# Reading a minibinder's interface on a Pseudomonas DUF2591-domain protein, one substitution at a time

Target, a DUF2591 domain-containing protein from Pseudomonas: MMRYQTVELNDLEGWWLDYVIAGEVCEYGTNVSWRPGGYGADLTISVRKGPWKKFSPSTLWADAGPLIEEFRISLKHFDQGGWEASLESGESFTHHFPLIAAMKVLAMSKDKDGFQIQMYS

Starting binder, a 69-residue minibinder: SKVALALFKSKKRKKYNLLVLDENGEPIEIPEEFEEIMEEMIEKQPPEEEVDKIMEELLKKLKEILKKQ

Structure prediction before any mutation:
């Protein structure tokens, strides 16, 4: 039975956030798959049928760095802790961890209302 | 208490991203035989009714695979 489920921007955490980034932000020809990892499965990507590799831009600087450069994400630290990520287009998002702020602002730039998933169960 | 398939259709890329969810709502590894089916669906871009039919067939196969484990 098909139904829609909306994942709100504020509810994008962990692998959901990385999944949305892979689907909406990464270049055309990027495929996403779940492959065995430490606690079940890891999110992996393959670009243009290249080798599959783990993709975790919300926690790994190596994955986030190229995205931050490409989309010119600015990061600002606050004296009381926390980070603001912002785009030249004006969107911003604040989070305790800088990479989560950066990936959240990218997700926000693609759809401020959330993302719909078709469910079959 | 049911396994599920979640299909995310990328508006920008005109492609599908498939998730297989266990009874707890956690993603698990996609069976290898599903990958070729998904690649064909991405290439052919069938109408929504055909996509739904394909997904229901994949769900049936998933349940059969998991019963044998």
């Amino acid at each position: 039975m098909m139904r829609y489920q909306t994942v709100e921007l504020n509810d994008l955490e962990g692998w959901w956030l990385d999944y949305v980034i892979a689907g909406e932000v990464c270049e055309y020809g990027t495929n996403v798959s779940w492959r065995p990892g430490g606690y079940g499965a890891d999110l992996t990507i393959s670009v243009r049928k290249g080798p599959w590799k783990k993709f975790s831009p919300s926690t790994l600087w190596a994955d986030a760095g190229p995205l931050i450069e490409e989309f010119r994400i600015s990061l600002k630290h606050f004296d009381q802790g926390g980070w603001e990520a912002s785009l030249e287009s004006g969107e911003s998002f604040t989070h305790h961890f800088p990479l989560i702020a950066a990936m959240k602002v990218l997700a926000m730039s693609k759809d401020k209302d959330g993302f719909q998933i078709q469910m079959y169960s | 208490s049911k396994v599920a398939l979640a299909l995310f259709k990328s508006k920008k890329r005109k492609k599908y991203n498939l998730l297989v969810l266990d009874e707890n709502g956690e993603p698990i590894e996609i069976p290898e035989e599903f990958e070729e089916i998904m690649e064909e669906m991405i290439e052919k871009q069938p109408p929504e009714e055909e996509v739904d039919k394909i997904m229901e067939e994949l769900l049936k196969k998933l349940k059969e695979i998991l019963k044998k484990q």

The site combines several surfaces of the target. One is the strand running from Phe115 to Ser121. Beside it lies a helix carrying Trp15, Trp16, Tyr19 and Glu24. A second strand holds Thr30 to Trp34, and nearby loops add Cys26, Tyr28, Lys49 and Trp52. The site is therefore rich in aromatic side chains, with some charge around them.

The starting binder lays its first strand along the target's 115–121 strand. Binder Leu5 and Leu7 pair backbone to backbone with target Tyr120 and Gln118, while Phe8 reaches Tyr19, Glu24 and Phe115. On the second binder strand, Asn17 sits on Tyr19 and Leu19 lies among the tryptophans. Binder helix 2 covers Tyr120 with Asp52, Met55 and Leu59.

Structures and outcomes here are all computed, and no experiment has tested whether any of these designs binds. Each step below is compared with the working design, meaning the best one so far.

## 1. L19K + E35H

These two substitutions bring a large predicted loss, and the working design stays as it is. Leu19, on binder strand 2, packs against target Trp15, Trp16, Tyr19 and Trp34. Glu35, on helix 1, has no steady partner. With both changed, the model finds no dependable placement for the binder. A likely reason is that Lys19 puts a charge where a greasy side chain had aromatic neighbours, though His35 changes at the same time and can't be ruled out.

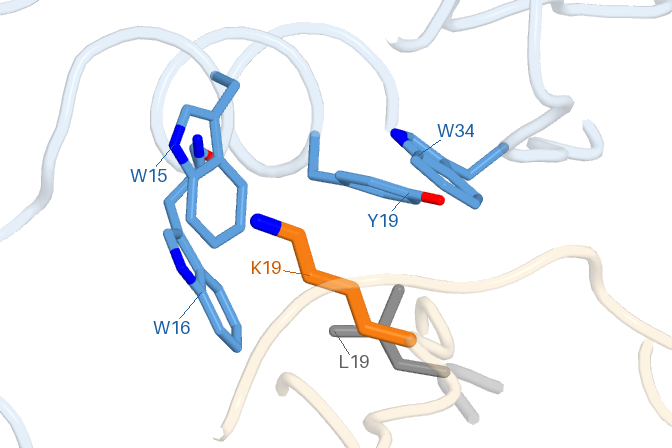
Close-up of L19K with target Trp15, Trp16, Tyr19 and Trp34; the old side chain is gray, the new one orange and the target's residues blue. These views use one predicted model apiece and draw its polar contacts as dashes; only those that persist from model to model count as bonds in the text.

## 2. A6L + K15S + L18E + I28V

The modelled interface neither improves nor deteriorates appreciably, so the four substitutions are not kept. Ala6, on strand 1, rests on target Met119; the larger Leu6 also reaches Trp16 and Ile117. The other three positions have only marginal contact before and after: Ser15 comes near Gly23, Glu18 near Tyr19 and Val32, and Val28 stays at the edge of Trp34. Elsewhere, binder Glu48 gains a hydrogen bond to Gln118. The added contact at position 6 doesn't translate into a predicted gain in this combination.

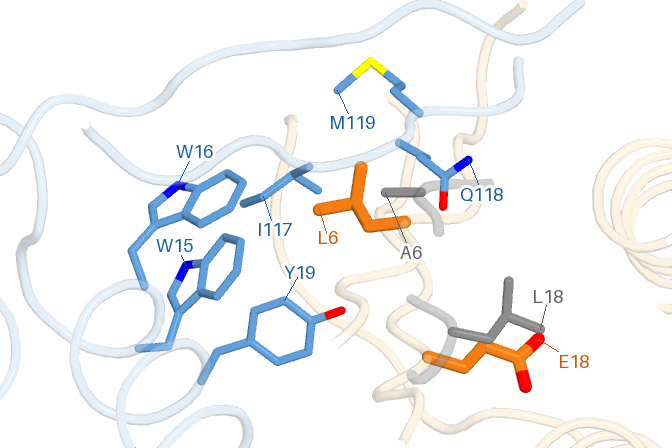
Close-up of A6L and L18E with target Trp15, Trp16, Tyr19, Ile117, Gln118 and Met119.

## 3. S10T + K11L

A predicted loss follows, and neither substitution is carried forward. Ser10, at the end of strand 1, only grazes target Glu24, and Lys11, in the loop after it, has no steady contact. The variant has no reliable modelled pose, so there are no new contacts to read. Replacing Lys11 with leucine removes a positive charge from a region near target Glu24 and Asp111, which may matter, but the two changes are not separated here.

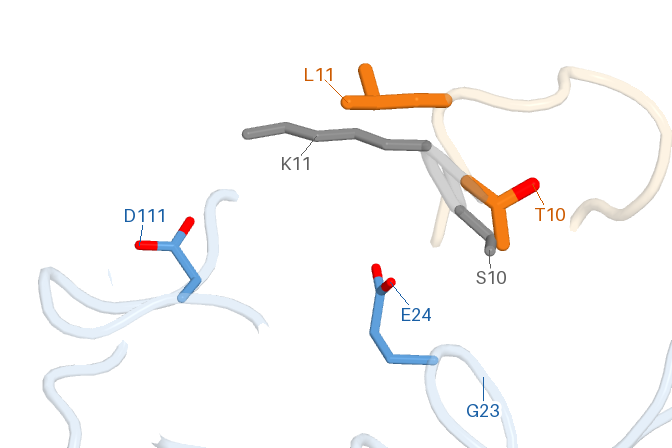
Close-up of S10T and K11L, laid onto the earlier design's pose, with target Gly23, Glu24 and Asp111.

## 4. S1N + L5I + F8H + E43K

The prediction is essentially level with the working design, which remains in place. Ile5 keeps the backbone pairing with target Tyr120 and adds side-chain packing on it. His8 gives up Phe8's contact with Phe115, but hydrogen-bonds to Glu24 and touches Gly23 and Ile117. Asn1 and Lys43 meet nothing steadily, as before. Histidine is smaller than phenylalanine and more polar, so the new polar contact may be offsetting the lost aromatic one.

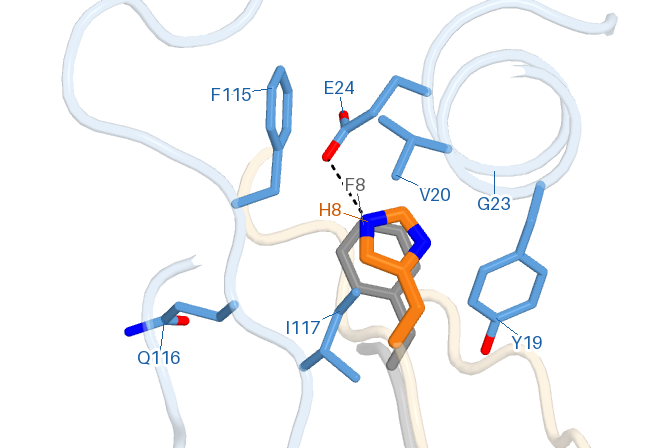
Close-up of F8H with target Tyr19, Val20, Gly23, Glu24, Phe115, Gln116 and Ile117.

## 5. K2H + A6S

No real change is predicted, and the working design stands. Lys2, near the binder's start, merely skims target Ser121, and His2 loses even that. Ser6 keeps Ala6's packing on Met119 and gains hydrogen bonds to Tyr19 from both its backbone and its side chain. Serine is nearly as small as alanine, which probably explains why the strand accepts it. The extra hydrogen bonds still bring no predicted advantage for the pair.

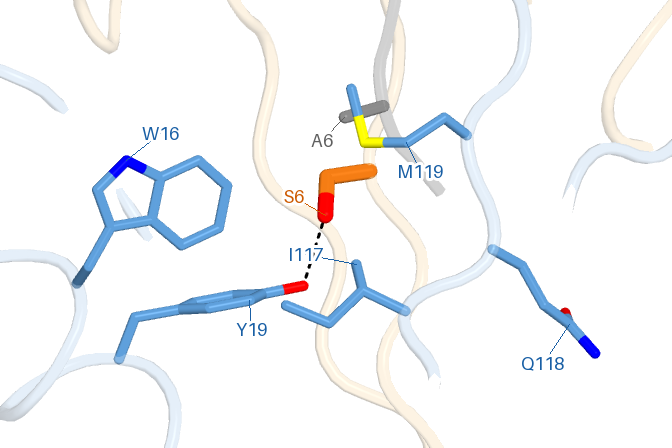
Close-up of A6S with target Trp16, Tyr19, Ile117, Gln118 and Met119.

## 6. L5K + D52E

The modelled interface deteriorates severely, and both substitutions are dropped. Leu5 is one of the strand residues paired through its backbone with target Tyr120. Asp52, on helix 2, hydrogen-bonds to the same tyrosine and packs on it. Afterwards the model offers no trustworthy pose. D52E keeps the negative charge and only lengthens the side chain, so L5K, which swaps a hydrophobic residue for a charged one, looks the more likely culprit. This step alone can't settle that.

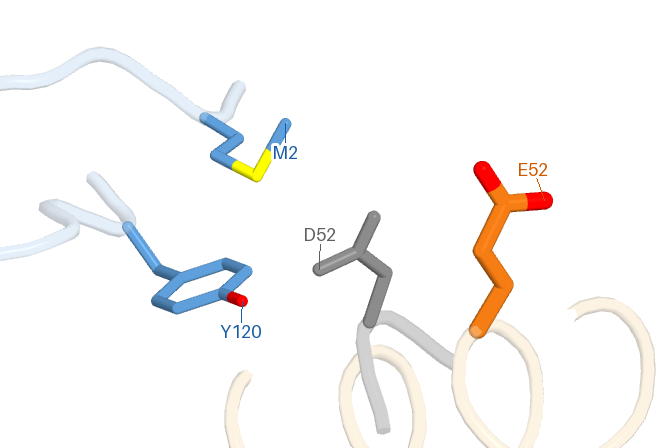
Close-up of D52E, laid onto the earlier design's pose, with target Met2 and Tyr120.

## 7. F8Y + L59Y

This pair comes out about even, so the working design is unchanged. Tyr8 keeps Phe8's contacts with target Tyr19, Glu24 and Phe115, extends to Val20, Gly23 and Ile117, and hydrogen-bonds to Glu24. Tyr59, on helix 2, covers Tyr120 and Ser121 just as Leu59 does. Meanwhile Asp52 loses its packing on Tyr120. Tyrosine's hydroxyl gives position 8 a polar group that phenylalanine lacks, yet the richer contacts bring no predicted gain here.

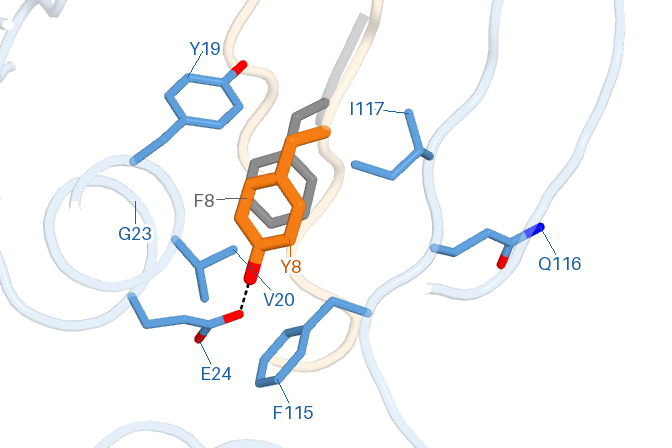
Close-up of F8Y with target Tyr19, Val20, Gly23, Glu24, Phe115, Gln116 and Ile117.

## 8. R13K + D52E

Again the prediction barely moves, and nothing is carried forward. Arg13, in the loop between the binder's first two strands, lies at the fringe of target Glu24; Lys13 instead hydrogen-bonds to the backbone of Cys26 and Glu27. Glu52 holds Asp52's hydrogen bond and packing with Tyr120 and adds contact with Met2. Both substitutions conserve charge, which fits the small effect. D52E is tolerated in this setting, adding to the suspicion that L5K did the damage in step 6.

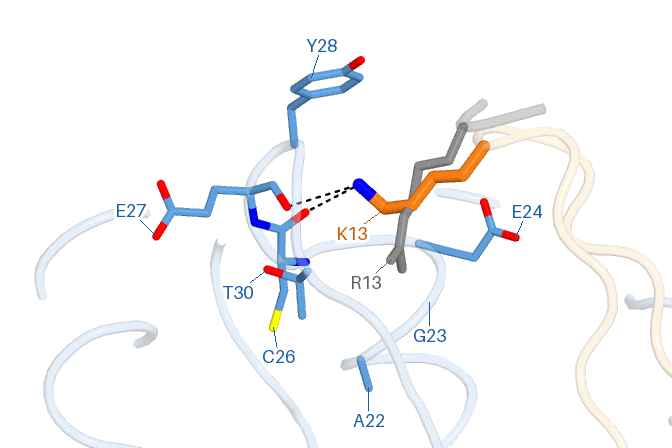
Close-up of R13K with target Ala22, Gly23, Glu24, Cys26, Glu27, Tyr28 and Thr30.

## 9. L21Q + V51A

A large predicted loss results, and the working design is retained. Leu21, on strand 2, lightly touches target Trp15 and Met119, while Val51, on helix 2, lightly touches Tyr120. Once both change, no pose can be relied on. Gln21 is polar and Ala51 is smaller, so hydrophobic contact is probably reduced at both places. The light contacts seen beforehand don't explain a loss of this size, and the step doesn't show which change matters more.

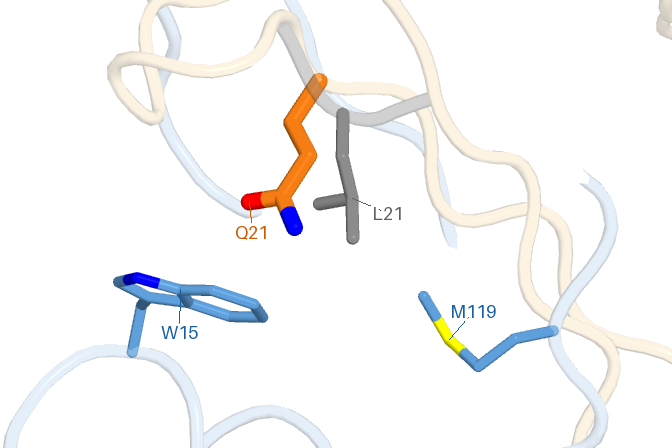
Close-up of L21Q, laid onto the earlier design's pose, with target Trp15 and Met119.

## 10. A6S + K11L

The pair causes a steep predicted decline, and the working design carries on unaltered. Ala6 packs on target Met119, while Lys11 has no steady partner; the variant has no settled pose to compare. A6S was neutral alongside K2H in step 5, and K11L was also present in the losing pair of step 3. That pattern points towards Leu11, perhaps through its lost positive charge, although an effect of the two together remains possible.

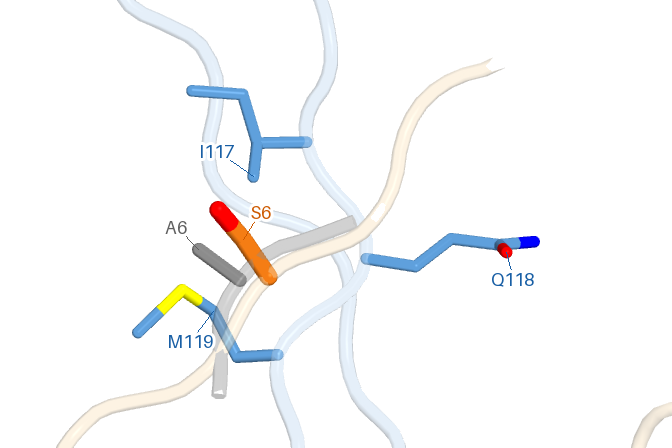
Close-up of A6S, laid onto the earlier design's pose, with target Ile117, Gln118 and Met119.

## 11. F8Y + K15R

Predicted quality holds steady, so these substitutions are not adopted. Tyr8 again hydrogen-bonds to target Glu24 and spreads over Tyr19, Val20, Gly23, Phe115 and Ile117. Arg15, on strand 2, replaces a lysine without steady contacts and hydrogen-bonds to the backbone of Cys26, Glu27 and Thr30. Arginine can make several hydrogen bonds at once, which suits those partners. Even so, the fuller contact list doesn't lift the prediction.

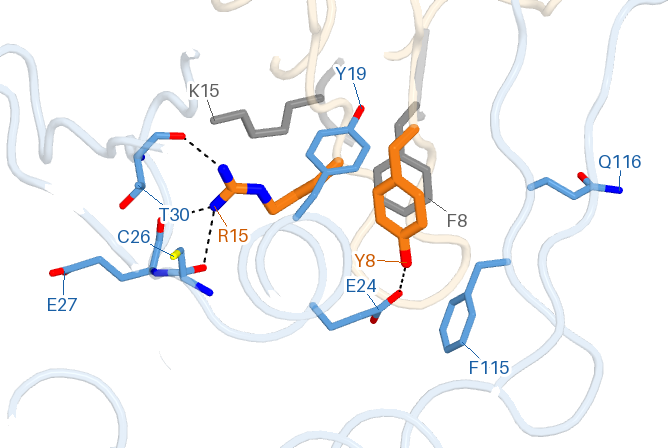
Close-up of F8Y and K15R with target Tyr19, Glu24, Cys26, Glu27, Thr30, Phe115 and Gln116.

## 12. F8Y + N17M

Here there is a predicted gain, and both substitutions enter the working design. Tyr8 makes its familiar hydrogen bond to target Glu24. On strand 2, Met17 keeps Asn17's backbone hydrogen bond to Tyr19 and its packing there, then extends over Ala22, Gly23 and Val32. Leu19 gives up Trp16 and Trp34 in exchange. Since F8Y was level in two other pairings, N17M is the probable source of the gain, plausibly because methionine offers more hydrophobic surface than asparagine.

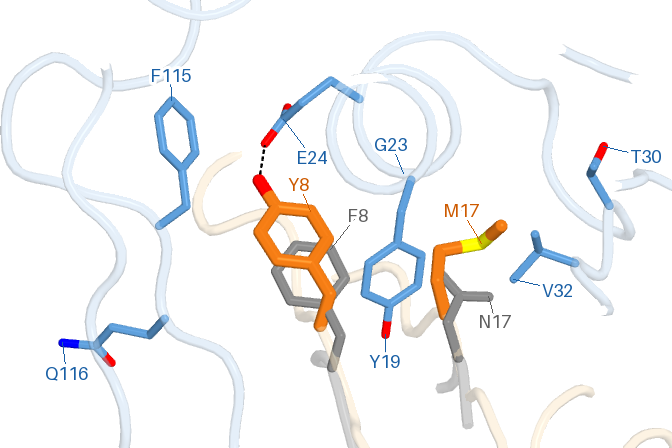
Close-up of F8Y and N17M with target Tyr19, Gly23, Glu24, Thr30, Val32, Phe115 and Gln116.

## 13. K12E + M17Y

Compared with the new working design, this is a predicted loss, so Lys12 and Met17 stay. Tyr17 keeps the backbone hydrogen bond to target Tyr19 and the contacts with Gly23 and Val32, but drops Ala22. Tyr8 also loses its backbone hydrogen bond to Tyr19. Glu12, in the loop, now skirts Glu24 as well as Lys110. Placing one acid near another is unfavourable in general, but either substitution could be responsible.

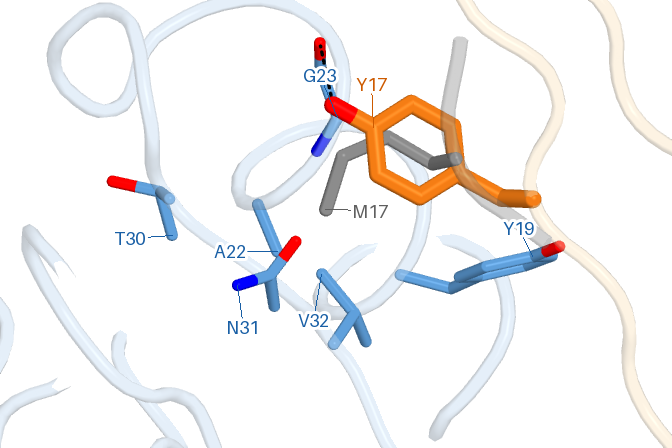
Close-up of M17Y with target Tyr19, Ala22, Gly23, Thr30, Asn31 and Val32.

## 14. E35F + I42P

The modelled interface improves, and both substitutions are carried forward. In the working design, Glu35 forms a salt bridge with target Arg35 and a hydrogen bond to Trp52. Phe35 surrenders both, packing on Asn31 and Trp52 instead. Position 42, in a loop, has no steady contact with either residue. An aromatic ring against Trp52 may more than repay the lost polar contacts, but the contribution of Pro42 is not isolated.

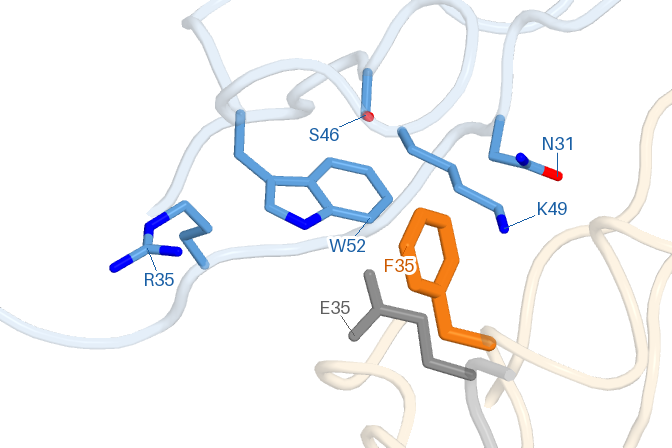
Close-up of E35F with target Asn31, Arg35, Ser46, Lys49 and Trp52.

## 15. S10N + K44L

A large predicted loss sends both substitutions away. Asn10 retains Ser10's hydrogen bond to target Glu24. Lys44, which packs on Tyr28, becomes Leu44, which meets that tyrosine through a backbone hydrogen bond. Away from the changed sites, Lys12 loses its contacts with Ser109 and Lys110, and Arg13 loses its hydrogen bond to the backbone of Gly23. These shifts are modest, and the contacts don't account for so large a drop.

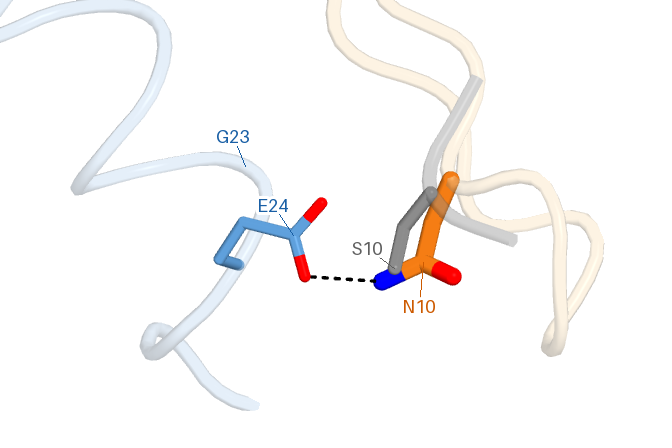
Close-up of S10N with target Gly23 and Glu24.

## 16. A4I + K12N + P47S + D52Y

These four substitutions yield a predicted gain and all join the working design. Ile4 moves from Ala4's place on target Ser121 to Met119. Asn12 gives up Lys12's contacts with Ser109 and Lys110, and Ser47 touches nothing steadily, like Pro47. Tyr52 loses Asp52's hydrogen bond to Tyr120 but still packs on Tyr120 and Met2. Larger hydrophobic or aromatic side chains at 4 and 52 could plausibly help, but the four effects are not separated.

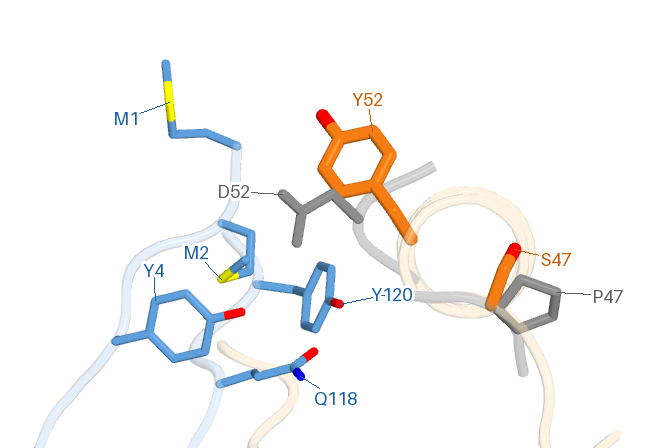
Close-up of P47S and D52Y with target Met1, Met2, Tyr4, Gln118 and Tyr120.

## What this target wants from a binder

The last working design is the overall best, with a large predicted gain over the start and a confidently modelled interface. It carries A4I, F8Y, K12N, N17M, E35F, I42P, P47S and D52Y.

Final design: SKVILALYKSKNRKKYMLLVLDENGEPIEIPEEFFEIMEEMPEKQPSEEEVYKIMEELLKKLKEILKKQ

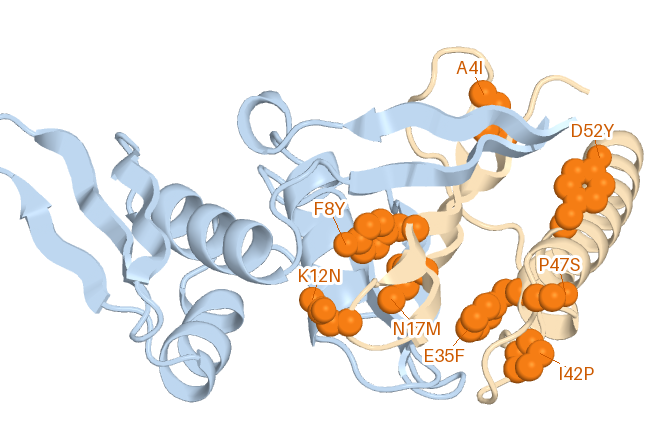
The whole final complex, target pale blue and binder pale orange, with the side chains that differ from the start as orange spheres.

The predictions favor a binder strand paired with the target's 115–121 strand, with hydrophobic residues at binder positions 5 and 7. Leucine or isoleucine is tolerated at 5, whereas lysine is the main suspect in a large loss. Position 6 accepts alanine, serine or leucine, though none of the replacements brings a gain.

Position 8 suits a side chain that can both pack by Tyr19 and hydrogen-bond to Glu24. Tyrosine does this in the final design, but phenylalanine and histidine are predicted to be about as good in the settings tried. At 17, methionine has the best support, over Tyr19, Ala22 and Val32. Keep leucine at 19 and 21, near Trp15; the polar or charged replacements there appear only in pairs with large losses.

Phenylalanine at 35, against Trp52, and tyrosine at 52, against Tyr120 and Met2, both belong to improved combinations, so their separate value is uncertain. Position 52 also tolerates aspartate or glutamate.

Avoid charge in the hydrophobic centre, and be wary of leucine at 11, which appears in two losing pairs. Serine at 10 is the safer choice, since both replacements coincide with losses, though never alone. Finally, extra contacts are not a goal in themselves: several substitutions here add hydrogen bonds or packing without any predicted gain.